# Changing an antibody Fv against YpeA, step by step

Target, the acetyltransferase YpeA from Escherichia coli: MEIRVFRQEDFEEVITLWERCDLLRPWNDPEMDIERKMNHDVSLFLVAEVNGDVVGTVMGGYDGHRGSAYYLGVHPEFRGRGIANALLNRLEKKLIARGCPKIQINVPEDNDMVLGMYERLGYEHADVLSLGKRLIEDEEY

Starting Fv: VH: QVQLVQSGAEVKKPGASVKVSCKAFGYIFIDSLIHWVRQAPGQGLEWVGWIEPENGDTNYAQKFQGRVTMTRDTSISTAYMELSRLRSDDTAVYYCARQYGGWGAMDIWGQGTMVTVSS VL: DIQMTQSPSSVSASVGDRVTIACRASESIRKFLNWYQQRPGKAPQLLIYAATSLLSGVPSRFSGSGSGTDFTLTINSLQPEDFATYYCQQTKKSPLTFGGGTKLEIK

The two are predicted to dock like this:
Amino acid sequence: MEIRVFRQEDFEEVITLWERCDLLRPWNDPEMDIERKMNHDVSLFLVAEVNGDVVGTVMGGYDGHRGSAYYLGVHPEFRGRGIANALLNRLEKKLIARGCPKIQINVPEDNDMVLGMYERLGYEHADVLSLGKRLIEDEEY
Amino acid sequence: QVQLVQSGAEVKKPGASVKVSCKAFGYIFIDSLIHWVRQAPGQGLEWVGWIEPENGDTNYAQKFQGRVTMTRDTSISTAYMELSRLRSDDTAVYYCARQYGGWGAMDIWGQGTMVTVSS
Amino acid sequence: DIQMTQSPSSVSASVGDRVTIACRASESIRKFLNWYQQRPGKAPQLLIYAATSLLSGVPSRFSGSGSGTDFTLTINSLQPEDFATYYCQQTKKSPLTFGGGTKLEIK
């Protein structure tokens, strides 16, 4: 298994993987999300590769204040091998190298398995409400 | 200041090898791919390949597969391109360039290294 | 390999003119197209990435358009420093091929 930065040749394979991971939503165009990331710091967009295949992703970010992680997904047939942990550990190291003091993530309330994973990695629940506002409407995917 | 500085011009005979260096300044060397592009005199640009400095992974144009080797030394922020079994049609200026973002564009270029292959 | 066809191969124009350079890919490359300027004796310089995005510091008289297979670089109100050779490049699929170039000469 190798953790590396996303390359443009991974574009279609990553979208296919996100579909298999049930990460695609009709209000977010995955092609546009990758394109926006490619216009910024792509070095925090990580993939996990096994035998030449992309089997995991994390789209990391650093806005000068906090780190973030989106699109964390592992191919169903490759789960239970520590791939998500490896992706997050690598992202955390790259964020630390940039002087990022804290990473924040959003986890759906009904996903106890994923929440448990983050808790084992040292993530703590924040006593805050997460609020969002759509600024630009994507075309439906 | 962000820049790439290449080694000096080389004159080689057919059948020899050449190794061009590319030293990075002013940015995090392991964060960006380094591309190699050549330009024969009076001709257009030809992509040779890239190296990912963080892990040493490479991708070469098929035309150069088997003759080109790209390496790096992360301790001195330097990438290398070695081209073997030189022919007269390998005479060109060889550029290294840093990848900008995820679109494969190359925003910072070295000054170029002229490689002349003649008998 | 994806072939990139640039046209015209050369163009003569005067300061103040508007020039359009075309680039066609042999298959869809979405927006994976970049434009470079190369002055004589110098390394290429990136102008536009992702077909339409102007690199910071590049004058606004340069613009890019297109997606898929047909792309255009437009230079409005040519300046003396714009007389150079222009290259498109696709980056969707290895090898990352360049167009043949368009030489822009002063008339």

The site is largely acidic. Its helical part includes Q8, E9, F11 and E12, a second stretch with E31, E35, M38, N39 and H40, and K94. Strand residues such as E2 and the loop residues R7 and V42 extend it. Antibody residues always carry a VH or VL prefix, and residues without one belong to YpeA. Numbering is sequential along each chain.

All structures and effects here are computed, not measured: each effect comes from comparing how two predicted interfaces score. Every step starts from the best design so far, called the parent sequence.

## 1. VH W103Y

VH W103, in CDR-H3, lies against E35 and M38 and hydrogen bonds to N39. With tyrosine here, the design is inferior by the score. Tyrosine keeps the packing but loses the hydrogen bond, while VL Y49 comes into contact with N39. The larger indole is probably better shaped to cover the helix and reach N39 at once.

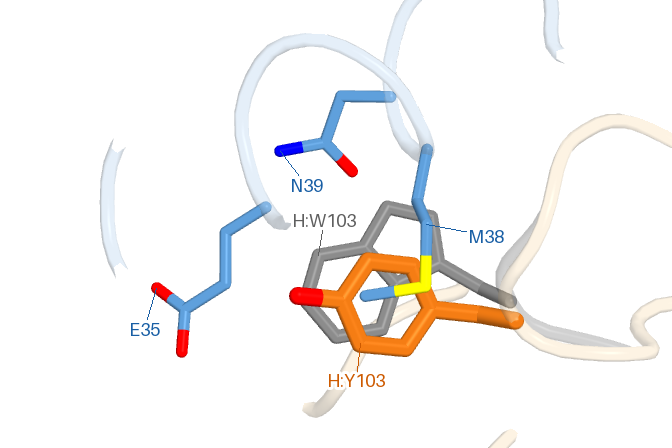
VH W103Y beside E35, M38 and N39, with the old side chain in gray, the new one in orange and target residues in blue. These views use one predicted model apiece and draw its polar contacts as dashes; the text counts only contacts that most of the models share.

## 2. VH G102F

The backbone of VH G102, in CDR-H3, hydrogen bonds to the backbone of M38. The predicted effect of phenylalanine is strongly negative, and the Fv can no longer be placed reliably. So close an approach between main chains probably leaves no room for a ring.

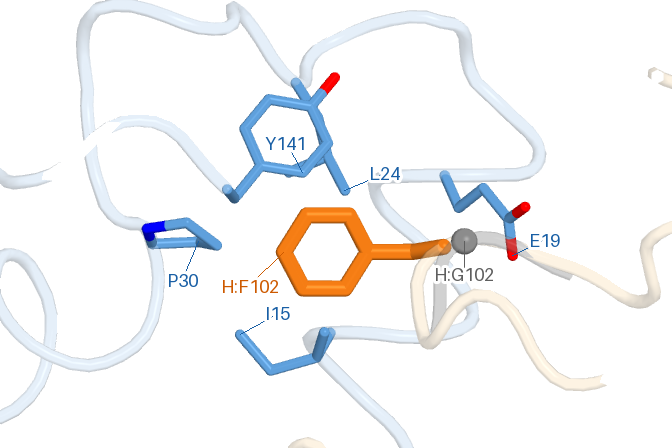
VH G102F with I15, E19, L24, P30 and Y141, the old binder overlaid on the new pose.

## 3. VH D31Y

VH D31, in CDR-H1, touches S43 and forms salt bridges with K94 and R98. The predicted effect is neutral, so the parent sequence stays. Tyrosine rests against R98 and hydrogen bonds to it. Elsewhere, VL R30 gains E12 and VL S94 gains E9, while VH N55 loses E2. These gains and losses appear to cancel.

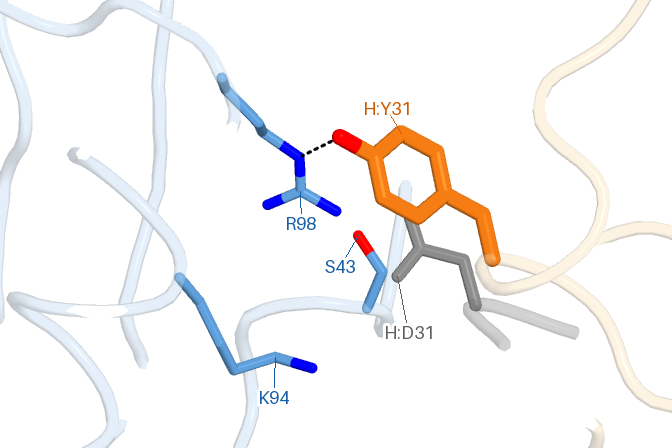
VH D31Y with S43, K94 and R98.

## 4. VH W50E + VH W103H + VL S94N

VH W50, in CDR-H2, lies against R7, and VH W103 contacts E35, M38 and N39. VL S94, in CDR-L3, has no stable partner. The variant is far inferior by the score, with no dependable binding geometry. Removing both tryptophans and adding an acid near an acidic surface could each contribute, but their effects cannot be separated here.

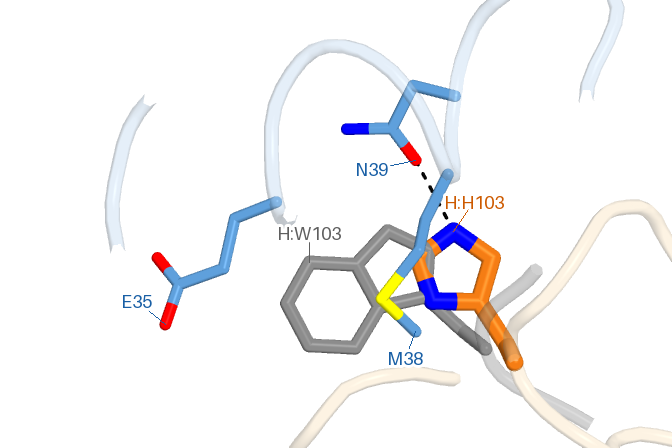
VH W103H with E35, M38 and N39.

## 5. VL K31I

VL K31, in CDR-L1, forms a salt bridge with E35. The variant scores level with the parent sequence and is not kept. Isoleucine only grazes E35, and VL F32 loses contact with M38. This salt bridge seems dispensable, perhaps because VL R30 also pairs with E35.

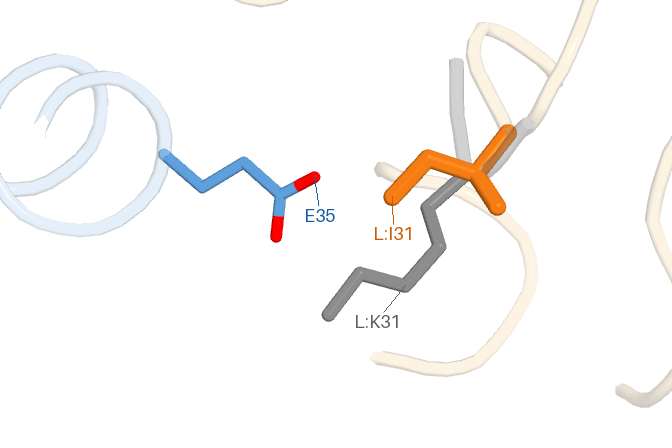
VL K31I beside E35.

## 6. VH W50Y + VH G102Y + VL Y49Q

VH W50 contacts R7, VH G102 bonds to the M38 backbone, and the framework residue VL Y49 brushes N39. Together the changes have a large negative predicted effect, and no trustworthy pose emerges. A ring in place of VH G102 may be enough to explain this, as in step 2, though the other changes could add to it.

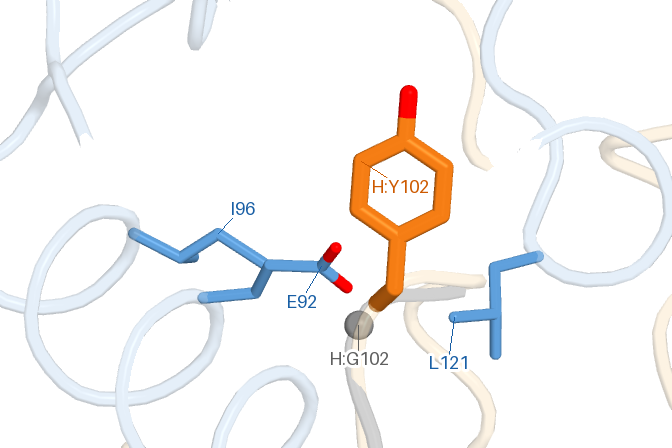
VH G102Y with E92, I96 and L121, the old binder overlaid on the new pose.

## 7. VL L96T

VL L96, in CDR-L3, makes marginal contact with Q8. The score is essentially unchanged, and leucine stays. Threonine finds no lasting partner, while VL T91 settles against Q8. The leucine side chain apparently contributes little in this parent sequence.

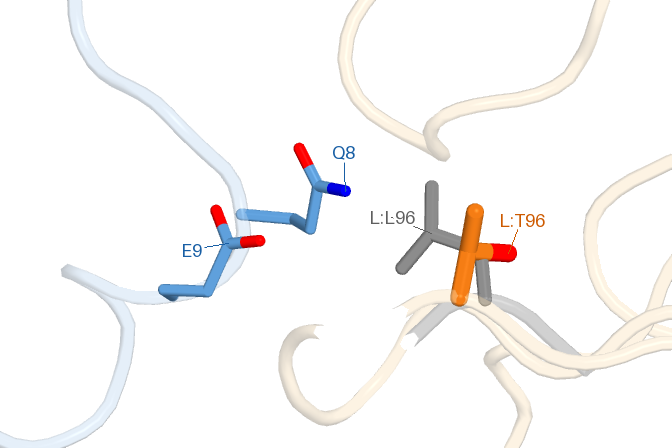
VL L96T with Q8 and E9.

## 8. VL R30L + VL T91N + VL L96G

VL R30, in CDR-L1, lies against F11 and forms salt bridges with E31 and E35. In CDR-L3, VL T91 makes a backbone hydrogen bond to Q8, which VL L96 only brushes. The combination is inferior by the score.

VL L30 keeps the F11 contact without the salt bridges. VL N91 retains the backbone bond and adds another hydrogen bond to Q8, and VL G96 has no stable contact. Leucine's inability to engage the nearby acids may be the cost, although glycine could also loosen CDR-L3.

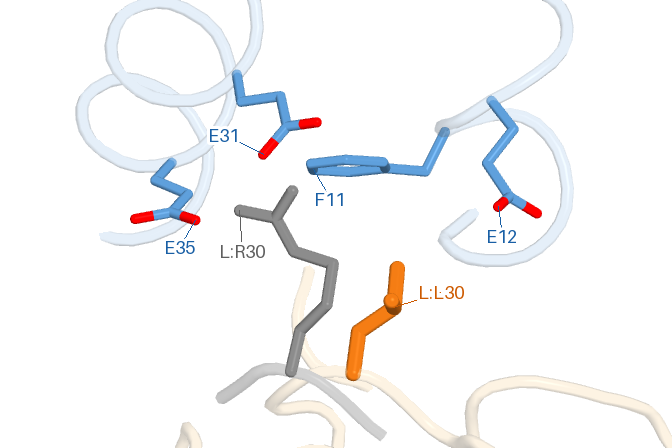
VL R30L with F11, E12, E31 and E35.

## 9. VH N55Y + VH N59H + VL F32S

In CDR-H2, VH N55 hydrogen bonds to E2 and VH N59 lightly touches E9. VL F32, in CDR-L1, sits against Q8, F11 and M38. The predicted effect is strongly negative, and the placement of the Fv becomes uncertain. Losing a ring that spans both helical stretches is a plausible cause, but that change is not tested alone.

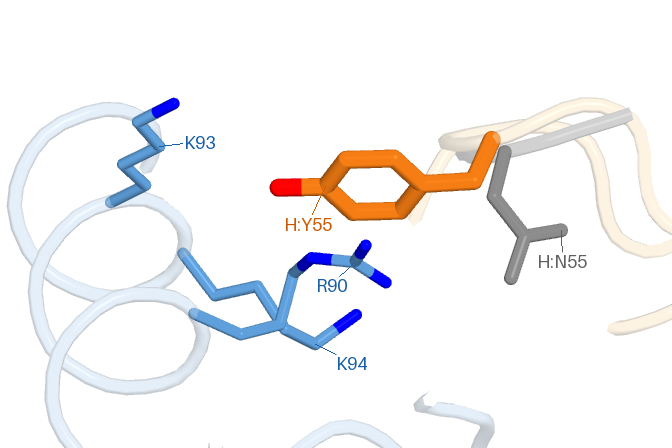
VH N55Y with R90, K93 and K94, the old binder overlaid on the new pose.

## 10. VH N55K

The hydrogen bond from VH N55 to E2 is that residue's only steady contact. Lysine proves inferior by the score. It forms a salt bridge with E2 and bonds to the I3 backbone, and VL R30 gains a salt bridge with E12. However, VH E52 and VH D57 both lose their salt bridges with R7. An attractive local charge pair seems to come at the expense of the loop's more valuable hold on R7.

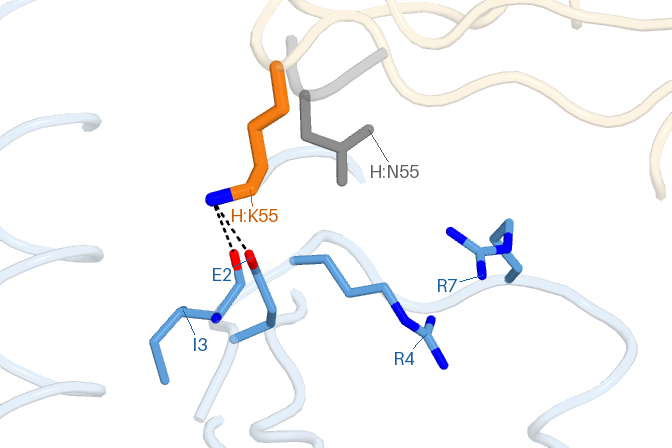
VH N55K with E2, I3, R4 and R7.

## 11. VL K92Y

VL K92, in CDR-L3, forms a salt bridge with E12. The predicted effect is negligible, and the parent sequence stands. Tyrosine hydrogen bonds to E12 and VL R30 takes over the salt bridge, while VL F32 loses M38. E12 remains well partnered, which may explain the tolerance.

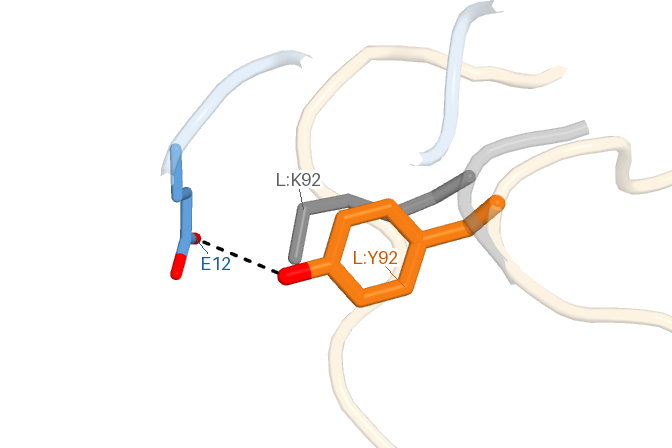
VL K92Y beside E12.

## 12. VH W50G

This change removes the indole that VH W50 lays against R7. By the score the result is far inferior, and no reliable complex is predicted. Here the loss traces to a single side chain, which probably supports both R7 and the shape of CDR-H2. Replacing it may also have mattered in steps 4 and 6.

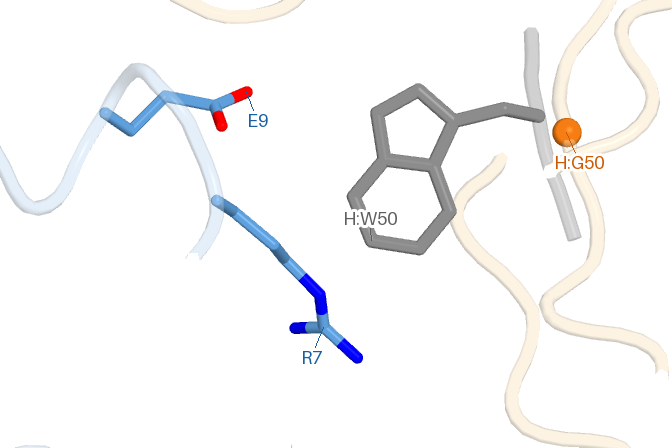
VH W50G with R7 and E9.

## 13. VH G101M

VH G101, in CDR-H3, makes only glancing contact with M38 and V42. Methionine is slightly superior by the score and enters the parent sequence. It rests against H40, while VL R30 gains a salt bridge with E12 and VL S94 a hydrogen bond to E9. The flexible side chain probably fills spare room at the end of the helix.

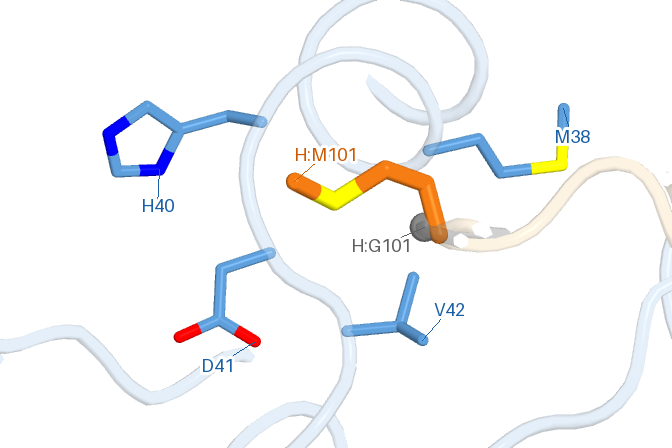
VH G101M with M38, H40, D41 and V42.

## 14. VH L33E + VH E52D + VH Q99D

VH L33, in CDR-H1, has no stable target contact. VH E52, in CDR-H2, pairs with R7, and VH Q99, in CDR-H3, grazes Q8. The predicted effect is large and negative, leaving no credible pose. The shorter aspartate may reach R7 poorly, and the added acids may be repelled by the site, but neither explanation is isolated.

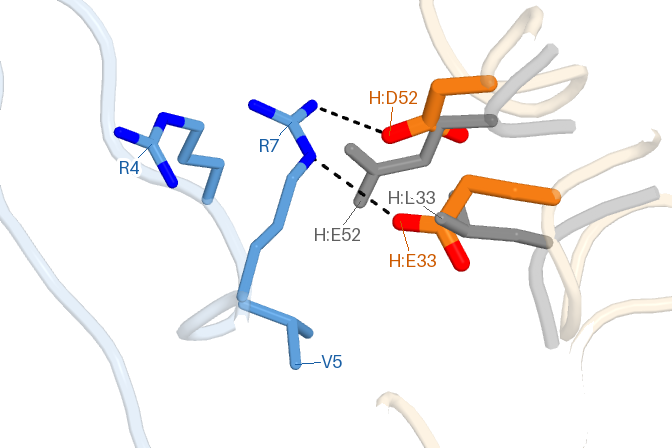
VH E52D and VH L33E with R4, V5 and R7.

## 15. VL K92L

VL K92 still pairs with E12 in the current parent sequence. The leucine variant is inferior by the score. It only skims Q8, E9 and E12. VH W50 and VH N59 gain hydrogen bonds to E9, while VL S94 loses one. In these surroundings, leucine appears to give up a salt bridge without finding firm packing in return.

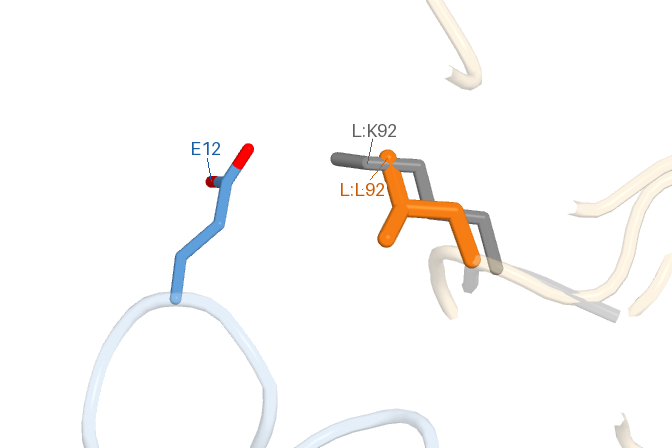
VL K92L beside E12.

## 16. VL S94H

VL S94 now holds E9 through both backbone and side-chain hydrogen bonds. Histidine has a negative predicted effect. It lies against E9 without bonding to it, and VH D31 loses its salt bridge with R98. A small hydroxyl probably fits this carboxylate better than a bulky ring does.

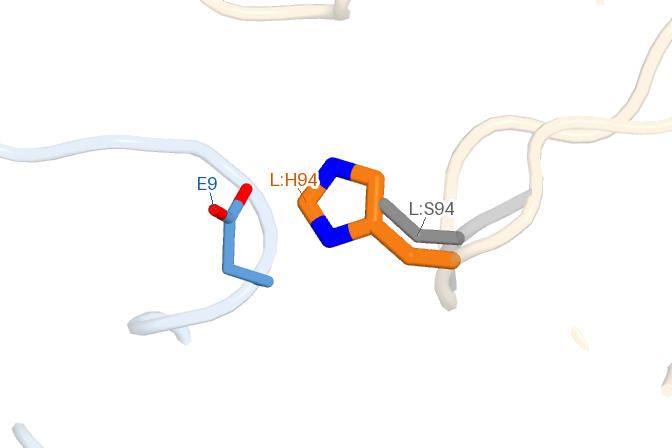
VL S94H beside E9.

## 17. VH Q99N + VL R30Y + VL S53N

VH Q99 brushes Q8, and VL S53, in CDR-L2, has no steady partner. VL R30 at this point contacts F11 and E12 and forms salt bridges with E12 and E31. The predicted effect is slightly positive, and all three changes join the parent sequence.

VL Y30 lies against F11 and E35 and hydrogen bonds to E35. VL N53 bonds to N39, and VH N99 makes no lasting contact. Tyrosine plausibly suits a phenylalanine surrounded by acids, since it offers both a ring and a hydroxyl, but the gain belongs to the changes as a group.

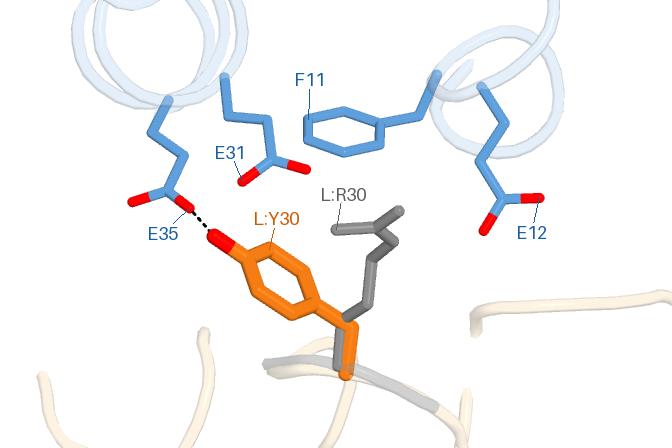
VL R30Y with F11, E12, E31 and E35.

## 18. VL Y30S + VL T91V + VL K92G

VL Y30 covers F11 and E35, VL T91 has its backbone bond to Q8, and VL K92 pairs with E12. This variant is far inferior by the score.

VL V91 keeps the backbone bond and packs against Q8, but VL S30 scarcely reaches E12 and VL G92 scarcely reaches E9. VL F32 loses M38, VH E52 loses R7 and VH N55 loses E2, while VH D31 comes near the like-charged D41. New contacts from VH W103 to N39 and VL K31 to E31 do not compensate. Shrinking two side chains near F11 and E12 probably unsettles the whole interface.

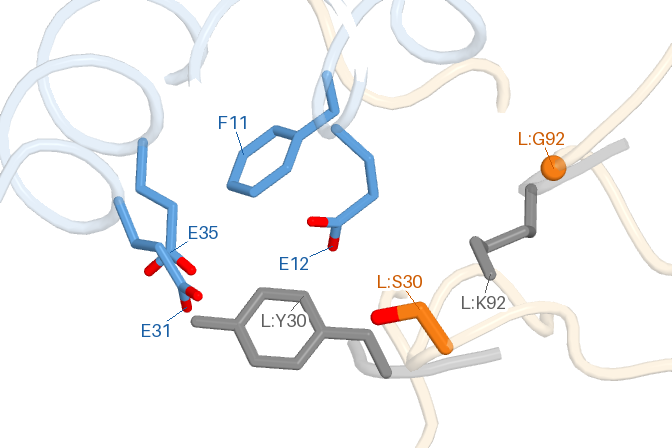
VL Y30S and VL K92G with F11, E12, E31 and E35.

## 19. VL K92L

The change from step 15 returns, again removing the salt bridge between VL K92 and E12, now in the parent sequence from step 17. The variant is superior by the score and is kept.

Leucine now packs against F11. VH W50 and VH N59 gain hydrogen bonds to E9 and VH W103 adds packing with N39, while the hydrogen bonds from VL Y30 to E35 and VL N53 to N39 disappear. The E9 bonds also form in step 15, so they alone cannot explain the reversal. VL Y30 may help leucine form a hydrophobic cluster around F11, although the two parent sequences differ at two other positions as well.

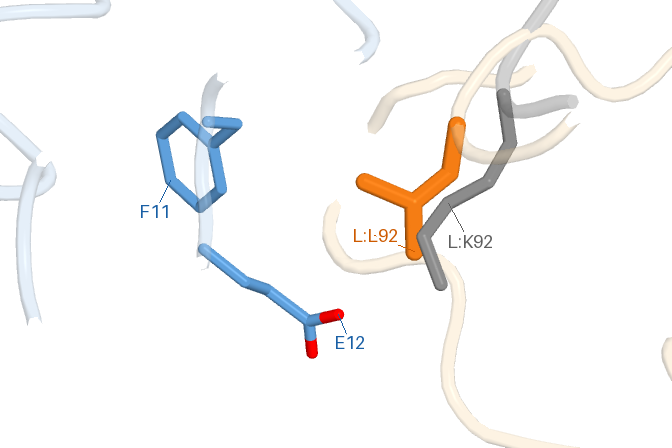
VL K92L with F11 and E12.

## The final design

The best design overall comes from step 19: VH: QVQLVQSGAEVKKPGASVKVSCKAFGYIFIDSLIHWVRQAPGQGLEWVGWIEPENGDTNYAQKFQGRVTMTRDTSISTAYMELSRLRSDDTAVYYCARNYMGWGAMDIWGQGTMVTVSS VL: DIQMTQSPSSVSASVGDRVTIACRASESIYKFLNWYQQRPGKAPQLLIYAATNLLSGVPSRFSGSGSGTDFTLTINSLQPEDFATYYCQQTLKSPLTFGGGTKLEIK

It carries VH Q99N + VH G101M + VL R30Y + VL S53N + VL K92L. It is far superior to the starting Fv by the score, and its interface is predicted with confidence. In this final model, VH M101 rests against N39, and E12 is held by a hydrogen bond from VL Y30 and a salt bridge from VL K93.

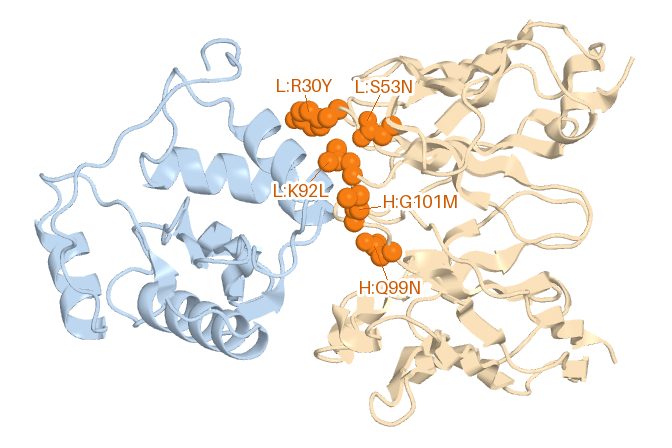
The whole final complex, with the target in pale blue, the binder in pale orange and side chains that differ from the start as orange spheres.

## What YpeA wants from a binder

The predictions favor hydrophobic cover over F11 and M38, with polar groups for the surrounding acids. VL Y30, VL F32 and VL L92 gather around F11, though leucine is favored there only in the sequence where it reaches that ring. Along E35, M38 and N39, the preferred CDR-H3 has a large indole at VH W103, a bare backbone at VH G102 and, by a small margin, a flexible side chain at VH M101.

R7 is best served by the ring of VH W50 together with the acids VH E52 and VH D57. E9 takes hydrogen bonds from the small VL S94 and from VH W50 and VH N59, and Q8 takes a backbone bond from VL T91. VH D31, VL K31 and VL L96 each tolerate the single substitution tried.

The predictions argue against shrinking the interface aromatics, putting a ring in place of VH G102 or VL S94, and adding a charge pair that disturbs the hold on R7. Despite the acidic surface, they favor giving up positive side chains near F11 when the replacements pack against it and E12 keeps a partner.